The target is a molybdopterin dinucleotide-binding domain-containing protein from Candidatus Lokiarchaeota.

Target sequence: MPMKMIVNIVRMVDHDQAREFAFGDDKSLKENLGIGFINPSDFEKLGLVKSLRIKLSNSFGNIIIEQEQDENVPEGTVLMPVSIWSNQITGVEKEEIQYKNLEVEVEATRDPVLDYKDLILKIKEK

Starting antibody Fv, with VH and VL each numbered sequentially: VH: EVTLKESGPALVKPTQTLTLTCTFSGFSDRPLVTYVGWIRQPPGKALEWLANINLADKKKYNPSLKNRLTISKDTSKNQVVLTMTNMDPVDTATYYCARITPFVTGVWGQGTMVTVSS VL: DIQMTQSPSSLSASVGDRVTITCLASEDIDDQLAWYQQKPGKAPKLLIYAANILASGVPSRFSGSGSGTDYTLTISSLQPEDFATYYCQQYYSYPWTFGGGTKVEIK

A model of the two together, with the target as the first chain:
């Protein structure tokens, strides 16, 4: 059941994101950047278990990402790192790219997160 | 639920080595996205960041203390250990461990007071 | 190292007052700023991160604003439980650094 939520796309605490991942590994990039953080209450409302992923959709596009619980994330919010994954739901509004307060519909899915290479292919086919 | 608890000696003599252990639970099974960090606060003074480690063993140290600090982990025991050499009375402080997410330091332990005195 | 200059160092206020605390970074920190509340004998509690994102469970009377080098924590209507010391912290670059704190006391 899709649920309306707000996405905030923010920078990670380490300004060199490559130092937190195995360099050049598509699996490591996906595991660390193809992810969204949600409040435990929203985890329950979405009917999630740890093995499920989430699909985010809005007028700009859609993306499937891993999910993680974080008690500090506000209810009704998904926090995402800046990445090629999060860019799939961004677009131009009021002559600027919007990174905060992005409206989305969120639903649980068993579908996988696309690897970096497959995501690039998806972008090219648009 | 995320919890962290500091343990170690309450009193250390000058020149001795301090070893503090942070025992944690309720962390994600995604070891590459969560850091454990150490922060200290001298009585009545501001907070000072000391060191971070993530569960993939990536480490950062405050450069002003780098030659005195060692941070390590034992994931089988859910522990992070901070070692600080050559303790001095100015190092008297409350020492906190904390969970650092990719976006912020969100959960702190209760803290442990360490006094450095003869 | 990025220096964080917090002002005022202390203030006295009454319940219901609007309180503003400022934090100046020595260089642009790109909204990578957090605000913490600390009560005596307790660990700091996260209030705000990314300059203006309110942490879960924090009352809406708390807000953060600012950009670049200048950041502000505002308490729109001070409550009895808000008497504490407040700290800002940058996490833009290592070493992470904190402001000197602002003690908010009952007038």
């Amino acid at each position: 059941m899709p649920m309306k939520m707000i996405v905030n796309i923010v920078r990670m605490v380490d300004h060199d994101q490559a130092r937190e991942f195995a360099f050049g590994d598509d699996k490591s990039l996906k595991e660390n950047l193809g992810i969204g953080f949600i409040n435990p209450s929203d985890f329950e409302k979405l009917g999630l278990v740890k093995s499920l992923r989430i699909k985010l959709s809005n007028s700009f596009g859609n993306i499937i990402i891993e999910q993680e619980q974080d008690e500090n994330v506000p209810e009704g919010t998904v926090l995402m790192p800046v990445s090629i994954w999060s860019n799939q739901i961004t677009g131009v509004e009021k002559e600027e790219i919007q990174y905060k307060n992005l409206e989305v519909e969120v639903e649980a899915t068993r579908d996988p997160v696309l690897d970096y290479k497959d995501l690039i292919l998806k972008i090219k086919e648009k | 639920e995320v919890t962290l608890k500091e343990s170690g000696p309450a009193l250390v003599k000058p020149t001795q080595t301090l070893t503090l252990t942070c025992t944690f639970s309720g962390f994600s099974d995604r070891p590459l996205v969560t850091y454990v960090g150490w922060i200290r606060q001298p009585p009545g003074k501001a907070l000072e960041w000391l060191a971070n480690i993530n569960l993939a063993d990536k480490k950062k140290y405050n450069p002003s203390l780098k030659n005195r600090l060692t941070i390590s982990k034992d994931t089988s025991k859910n522990q992070v250990v901070l070692t600080m050499t050559n303790m001095d009375p100015v190092d008297t402080a409350t020492y906190y461990c904390a969970r650092i997410t990719p976006f912020v330091t969100g959960v702190w332990g209760q803290g442990t007071m360490v006094t450095v005195s003869s | 190292d990025i220096q964080m200059t917090q002002s005022p160092s202390s203030l006295s206020a009454s319940v219901g007052d609007r309180v503003t605390i400022t934090c100046l970074a020595s260089e642009d920190i790109d909204d990578q700023l957090a605000w913490y509340q600390q009560k005596p004998g307790k660990a700091p509690k996260l209030l705000i991160y990314a300059a203006n994102i309110l942490a879960s469970g924090v009352p809406s009377r708390f807000s953060g604003s600012g950009s670049g080098t200048d950041y502000t924590l505002t308490i729109s209507s001070l409550q009895p439980e808000d008497f504490a010391t407040y700290y800002c912290q940058q996490y833009y670059s290592y070493p992470w650094t904190f402001g000197g704190g602002t003690k908010v006391e009952i007038k």

The structures and the direction of every binding change are computed, and none has been checked by measurement.

## Variant 1: VL A55N

With VL A55N, in CDR-L2, computed binding goes up. The alanine only grazes target N72, whereas the asparagine rests against it and forms a hydrogen bond. VL Y49 also gains a hydrogen bond to the backbone of target N72. Better polar pairing with this loop probably outweighs the packing that CDR-H1 gives up on target N32, E66 and E68. This variant becomes the baseline.

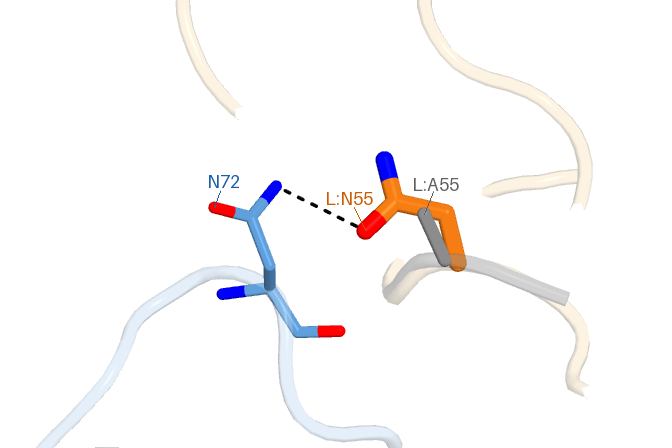
VL A55N beside target N72, with the old side chain in gray, the new one in orange and the target in blue. The close-ups each come from a single predicted structure, whose polar contacts are dashed; the description keeps to bonds found in a majority of the models.

## Variant 2: VL D30E

The CDR-L1 substitution VL D30E leaves the prediction essentially unchanged. Aspartate and glutamate both form a salt bridge with target R11, so the charge seems to matter more than the extra methylene, which a flexible arginine partner can presumably accommodate. The baseline keeps the aspartate.

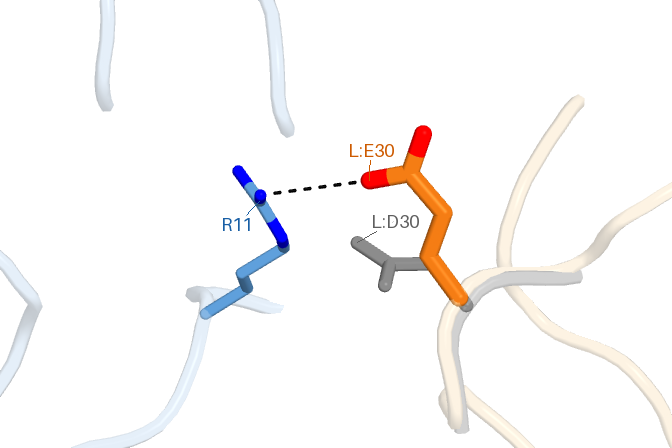
VL D30E with target R11.

## Variant 3: VH F103I

In CDR-H3, VH F103I comes out about level with the baseline in the prediction. The phenylalanine covers a hydrophobic patch made of target V10, M12, F37, L79, M80 and P81, of which the smaller isoleucine retains V10, F37 and L79. Contacts gained elsewhere may make up the difference: VH T101 hydrogen-bonds to target D70, VH V104 meets target N72, and VL Y94 hydrogen-bonds to target D14. The phenylalanine stays.

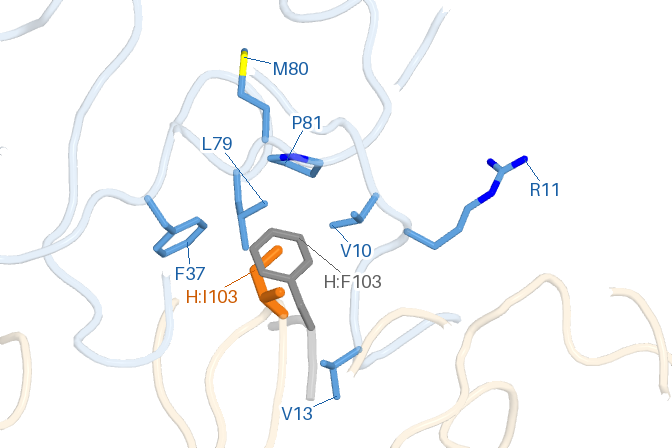
VH F103I among target V10, R11, V13, F37, L79, M80 and P81.

## Variant 4: VH V33L

VH V33L, in CDR-H1, gives a predicted gain. In the baseline the valine lies against target F21; the leucine keeps that contact and also reaches target N32. Both partners sit in helices, and the longer nonpolar side chain likely fills the space beside them more completely. The leucine joins VL N55 in the baseline.

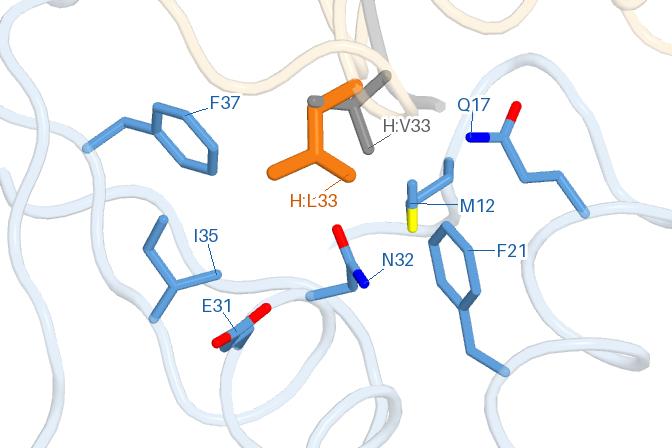
VH V33L with target F21, N32 and surrounding residues.

## Variant 5: VL N55A

Computed binding goes down when VL N55A returns this CDR-L2 position to alanine. A methyl group cannot make the asparagine's hydrogen bond to target N72 and scarcely reaches that residue. The backbone of VH G106 loses its hydrogen bond to target N72 as well. This mirrors the first variant and supports the idea that the amide helps hold the target loop, so the asparagine is retained.

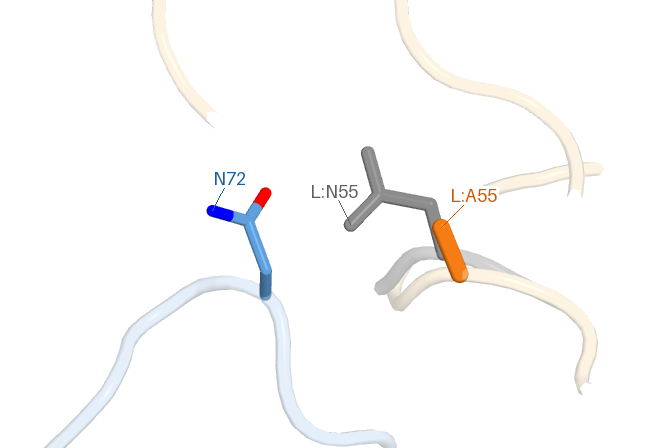
VL N55A next to target N72.

## Variant 6: VL Y49R

The framework substitution VL Y49R comes out behind in the prediction. Its direct contacts do not explain why, since arginine, like tyrosine, hydrogen-bonds to the backbone of target N72 and leans on target L79. The losses are all in the other chain: VH V2 leaves target E71, VH D29 loses a salt bridge with target K50, and VH G106 loses its bond to target N72. Exchanging a rigid ring for a flexible, charged side chain may alter how the Fv sits. The baseline keeps the tyrosine.

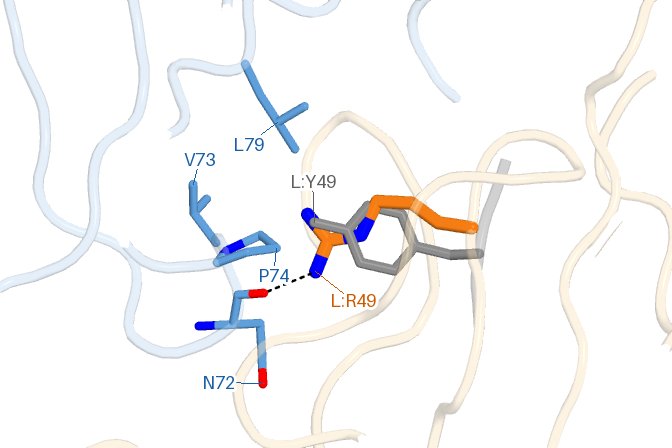
VL Y49R with target N72, V73, P74 and L79.

## Variant 7: VH D29M

A predicted loss follows from VH D29M in CDR-H1. The aspartate has mixed surroundings, forming a salt bridge with target K50 while lying near the like charge of target E68. Methionine removes that repulsion but finds no lasting partner. Nearby, VH L32 takes over from VH Y35 in contacting target Q17. The salt bridge may be worth more than the repulsion costs, although the local rearrangement could also contribute. The aspartate remains.

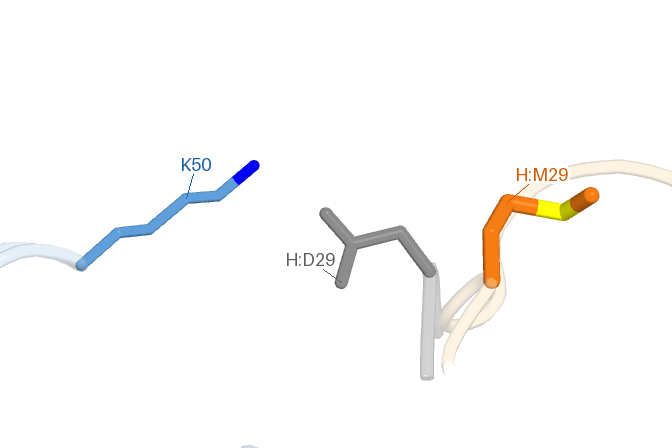
VH D29M and target K50.

## Variant 8: VL D30E

Tried on the baseline that now carries VH L33, VL D30E again makes no appreciable difference to computed binding. Either acid pairs with target R11, which strengthens the inference that this CDR-L1 position tolerates a small change in reach. The substitution is not carried forward.

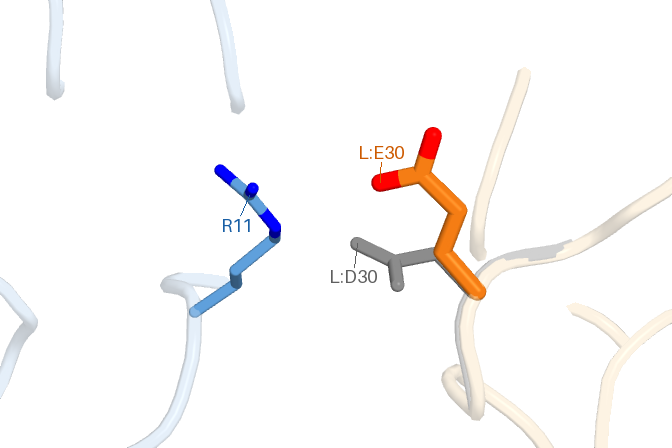
The VL D30E substitution alongside target R11.

## Variant 9: VH T101Y

Computed binding holds roughly steady with VH T101Y in CDR-H3. The threonine only brushes target V13, D70 and N72, while the tyrosine lies along target D70 and E71 and hydrogen-bonds to the latter. VH F103 also gains contact with target R11, and VL Y49 with target N72. However, the salt bridge from VH R99 to target D70 disappears, as does the bond from VH G106 to target N72. The ring appears to trade one set of interactions for another, and the baseline is left as it is.

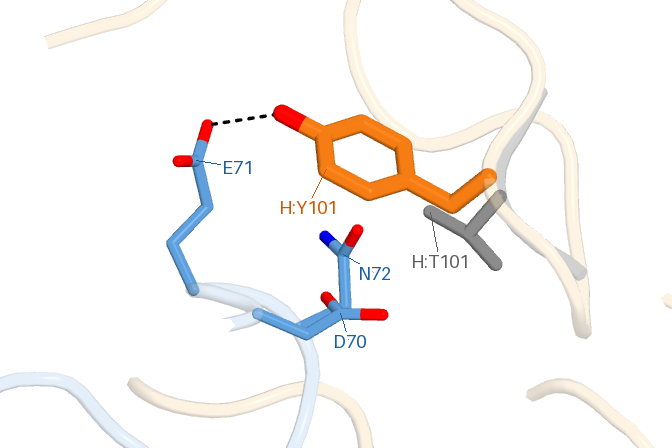
VH T101Y beside target D70, E71 and N72.

## Variant 10: VH P102Q

At the next CDR-H3 position, VH P102Q falls behind in the prediction. Glutamine preserves both the main-chain hydrogen bond with target V13 and the contact with target F37. Farther away, VH V2, D29 and Y35 lose their respective contacts with target E71, K50 and Q17. Proline restricts the backbone, so a plausible reading is that it holds CDR-H3 in a shape that seats the rest of VH. The proline is kept.

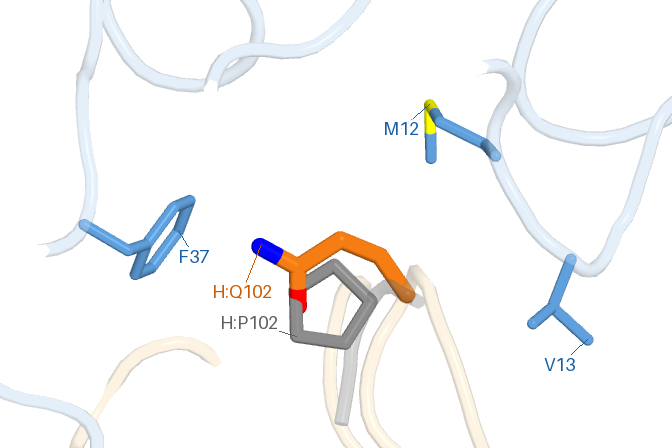
VH P102Q with target M12, V13 and F37.

## Variant 11: VL Y92D

VL Y92D, in CDR-L3, comes out ahead in the prediction. The tyrosine rests on target H15 and bonds to it through the backbone. The aspartate engages target R11 instead, with a backbone hydrogen bond and a salt bridge, and VL Q32 also lets go of target H15. Placing another carboxylate by the arginine that VL D30 already pairs with seems more valuable than the histidine contacts. The aspartate enters the baseline.

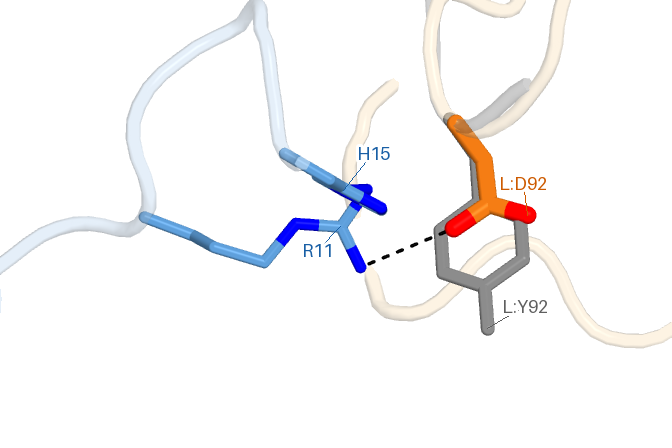
VL Y92D with target R11 and H15.

## Variant 12: VH R99Y

The prediction is about the same with VH R99Y, at the base of CDR-H3. Although the arginine forms a salt bridge with target D70 in the starting design, it hardly reaches that residue in the current baseline, so there is probably little to lose. The tyrosine makes no persistent target contact. Meanwhile, target E71 exchanges its contact with VH V2 for a hydrogen bond to the backbone of VH E1. The arginine stays.

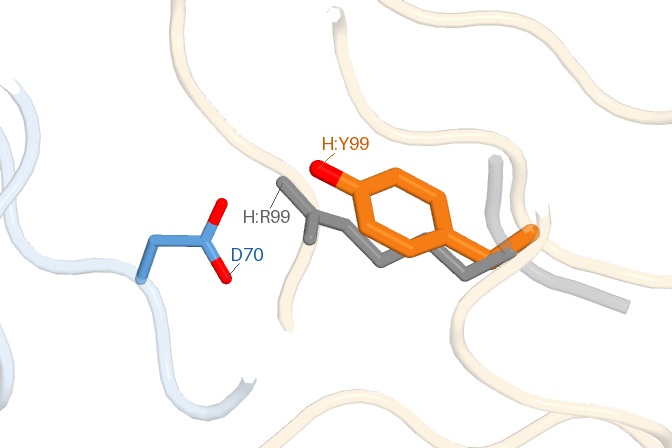
VH R99Y near target D70.

## Variant 13: VH G106N

For VH G106N, in CDR-H3, the result is a predicted loss. Glycine bonds to target N72 through its backbone, and asparagine both hydrogen-bonds to that residue and presses against it. VL D31 gains a salt bridge with target K100, and VL S56 a bond to the backbone of target E71, while VH V2 loses contact with that glutamate. These contacts do not account for the outcome. Glycine may allow a backbone shape or close approach that a side chain strains, and it remains in the baseline.

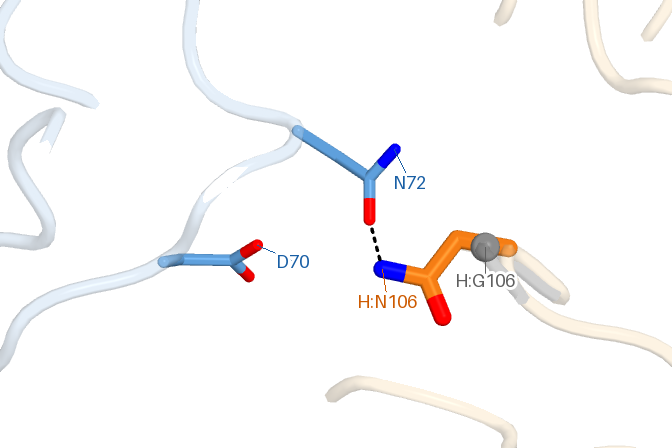
VH G106N with target D70 and N72.

## Variant 14: VH A56S

VH A56S, in CDR-H2, is neutral in the prediction. Neither alanine nor serine makes sustained contact with the target, so the added hydroxyl presumably has nothing to engage. The baseline does not change.

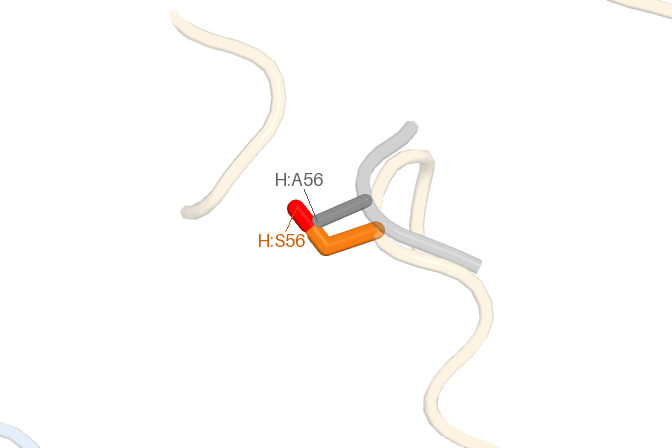
VH A56S, with no target residue near enough to be drawn.

## The final design and what the target favors

The best design of the series combines VL A55N, VH V33L and VL Y92D. It comes out far ahead of the start in the prediction, and its interface is modelled with confidence.

Final sequence: VH: EVTLKESGPALVKPTQTLTLTCTFSGFSDRPLLTYVGWIRQPPGKALEWLANINLADKKKYNPSLKNRLTISKDTSKNQVVLTMTNMDPVDTATYYCARITPFVTGVWGQGTMVTVSS VL: DIQMTQSPSSLSASVGDRVTITCLASEDIDDQLAWYQQKPGKAPKLLIYAANILNSGVPSRFSGSGSGTDYTLTISSLQPEDFATYYCQQYDSYPWTFGGGTKVEIK

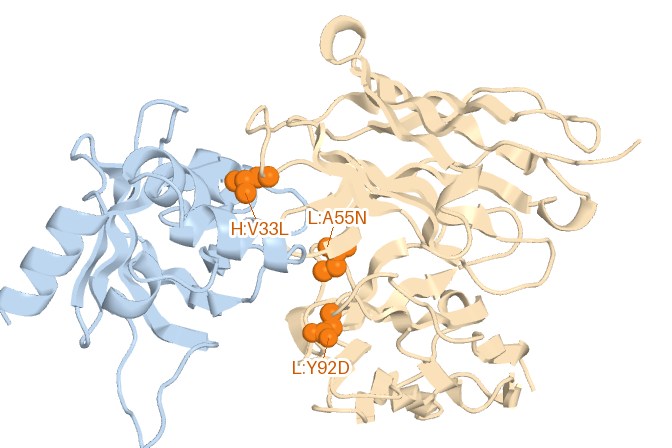
The whole final complex, with the target in pale blue, the binder in pale orange and the side chains that differ from the start as orange spheres.

The predictions favor a binder that covers the target's hydrophobic patch around V10, F37 and L79 and matches the polar groups beside it. VH F103 supplies that cover, with isoleucine doing about as well, while VL Y91 and W96 lie against target V13. Beside target F21 and N32, leucine is preferred to valine at VH 33.

Among the polar sites, target N72 is held by hydrogen bonds from VL Y49, N55 and S56 and from VH G106, and an amide at VL 55 is favored over a methyl group. Target R11 is well served by acids: aspartate at VL 92, and either aspartate or glutamate at VL 30.

The predictions argue against replacing VH P102 with glutamine, VH G106 with asparagine or VL Y49 with arginine, even though each replacement keeps its local partners, which suggests that loop shape and side-chain rigidity matter here. They also favor aspartate over methionine at VH 29, although its salt bridge is not a feature of the final model. Adding a tyrosine at VH 99 or 101, or a hydroxyl at VH 56, brings no predicted benefit.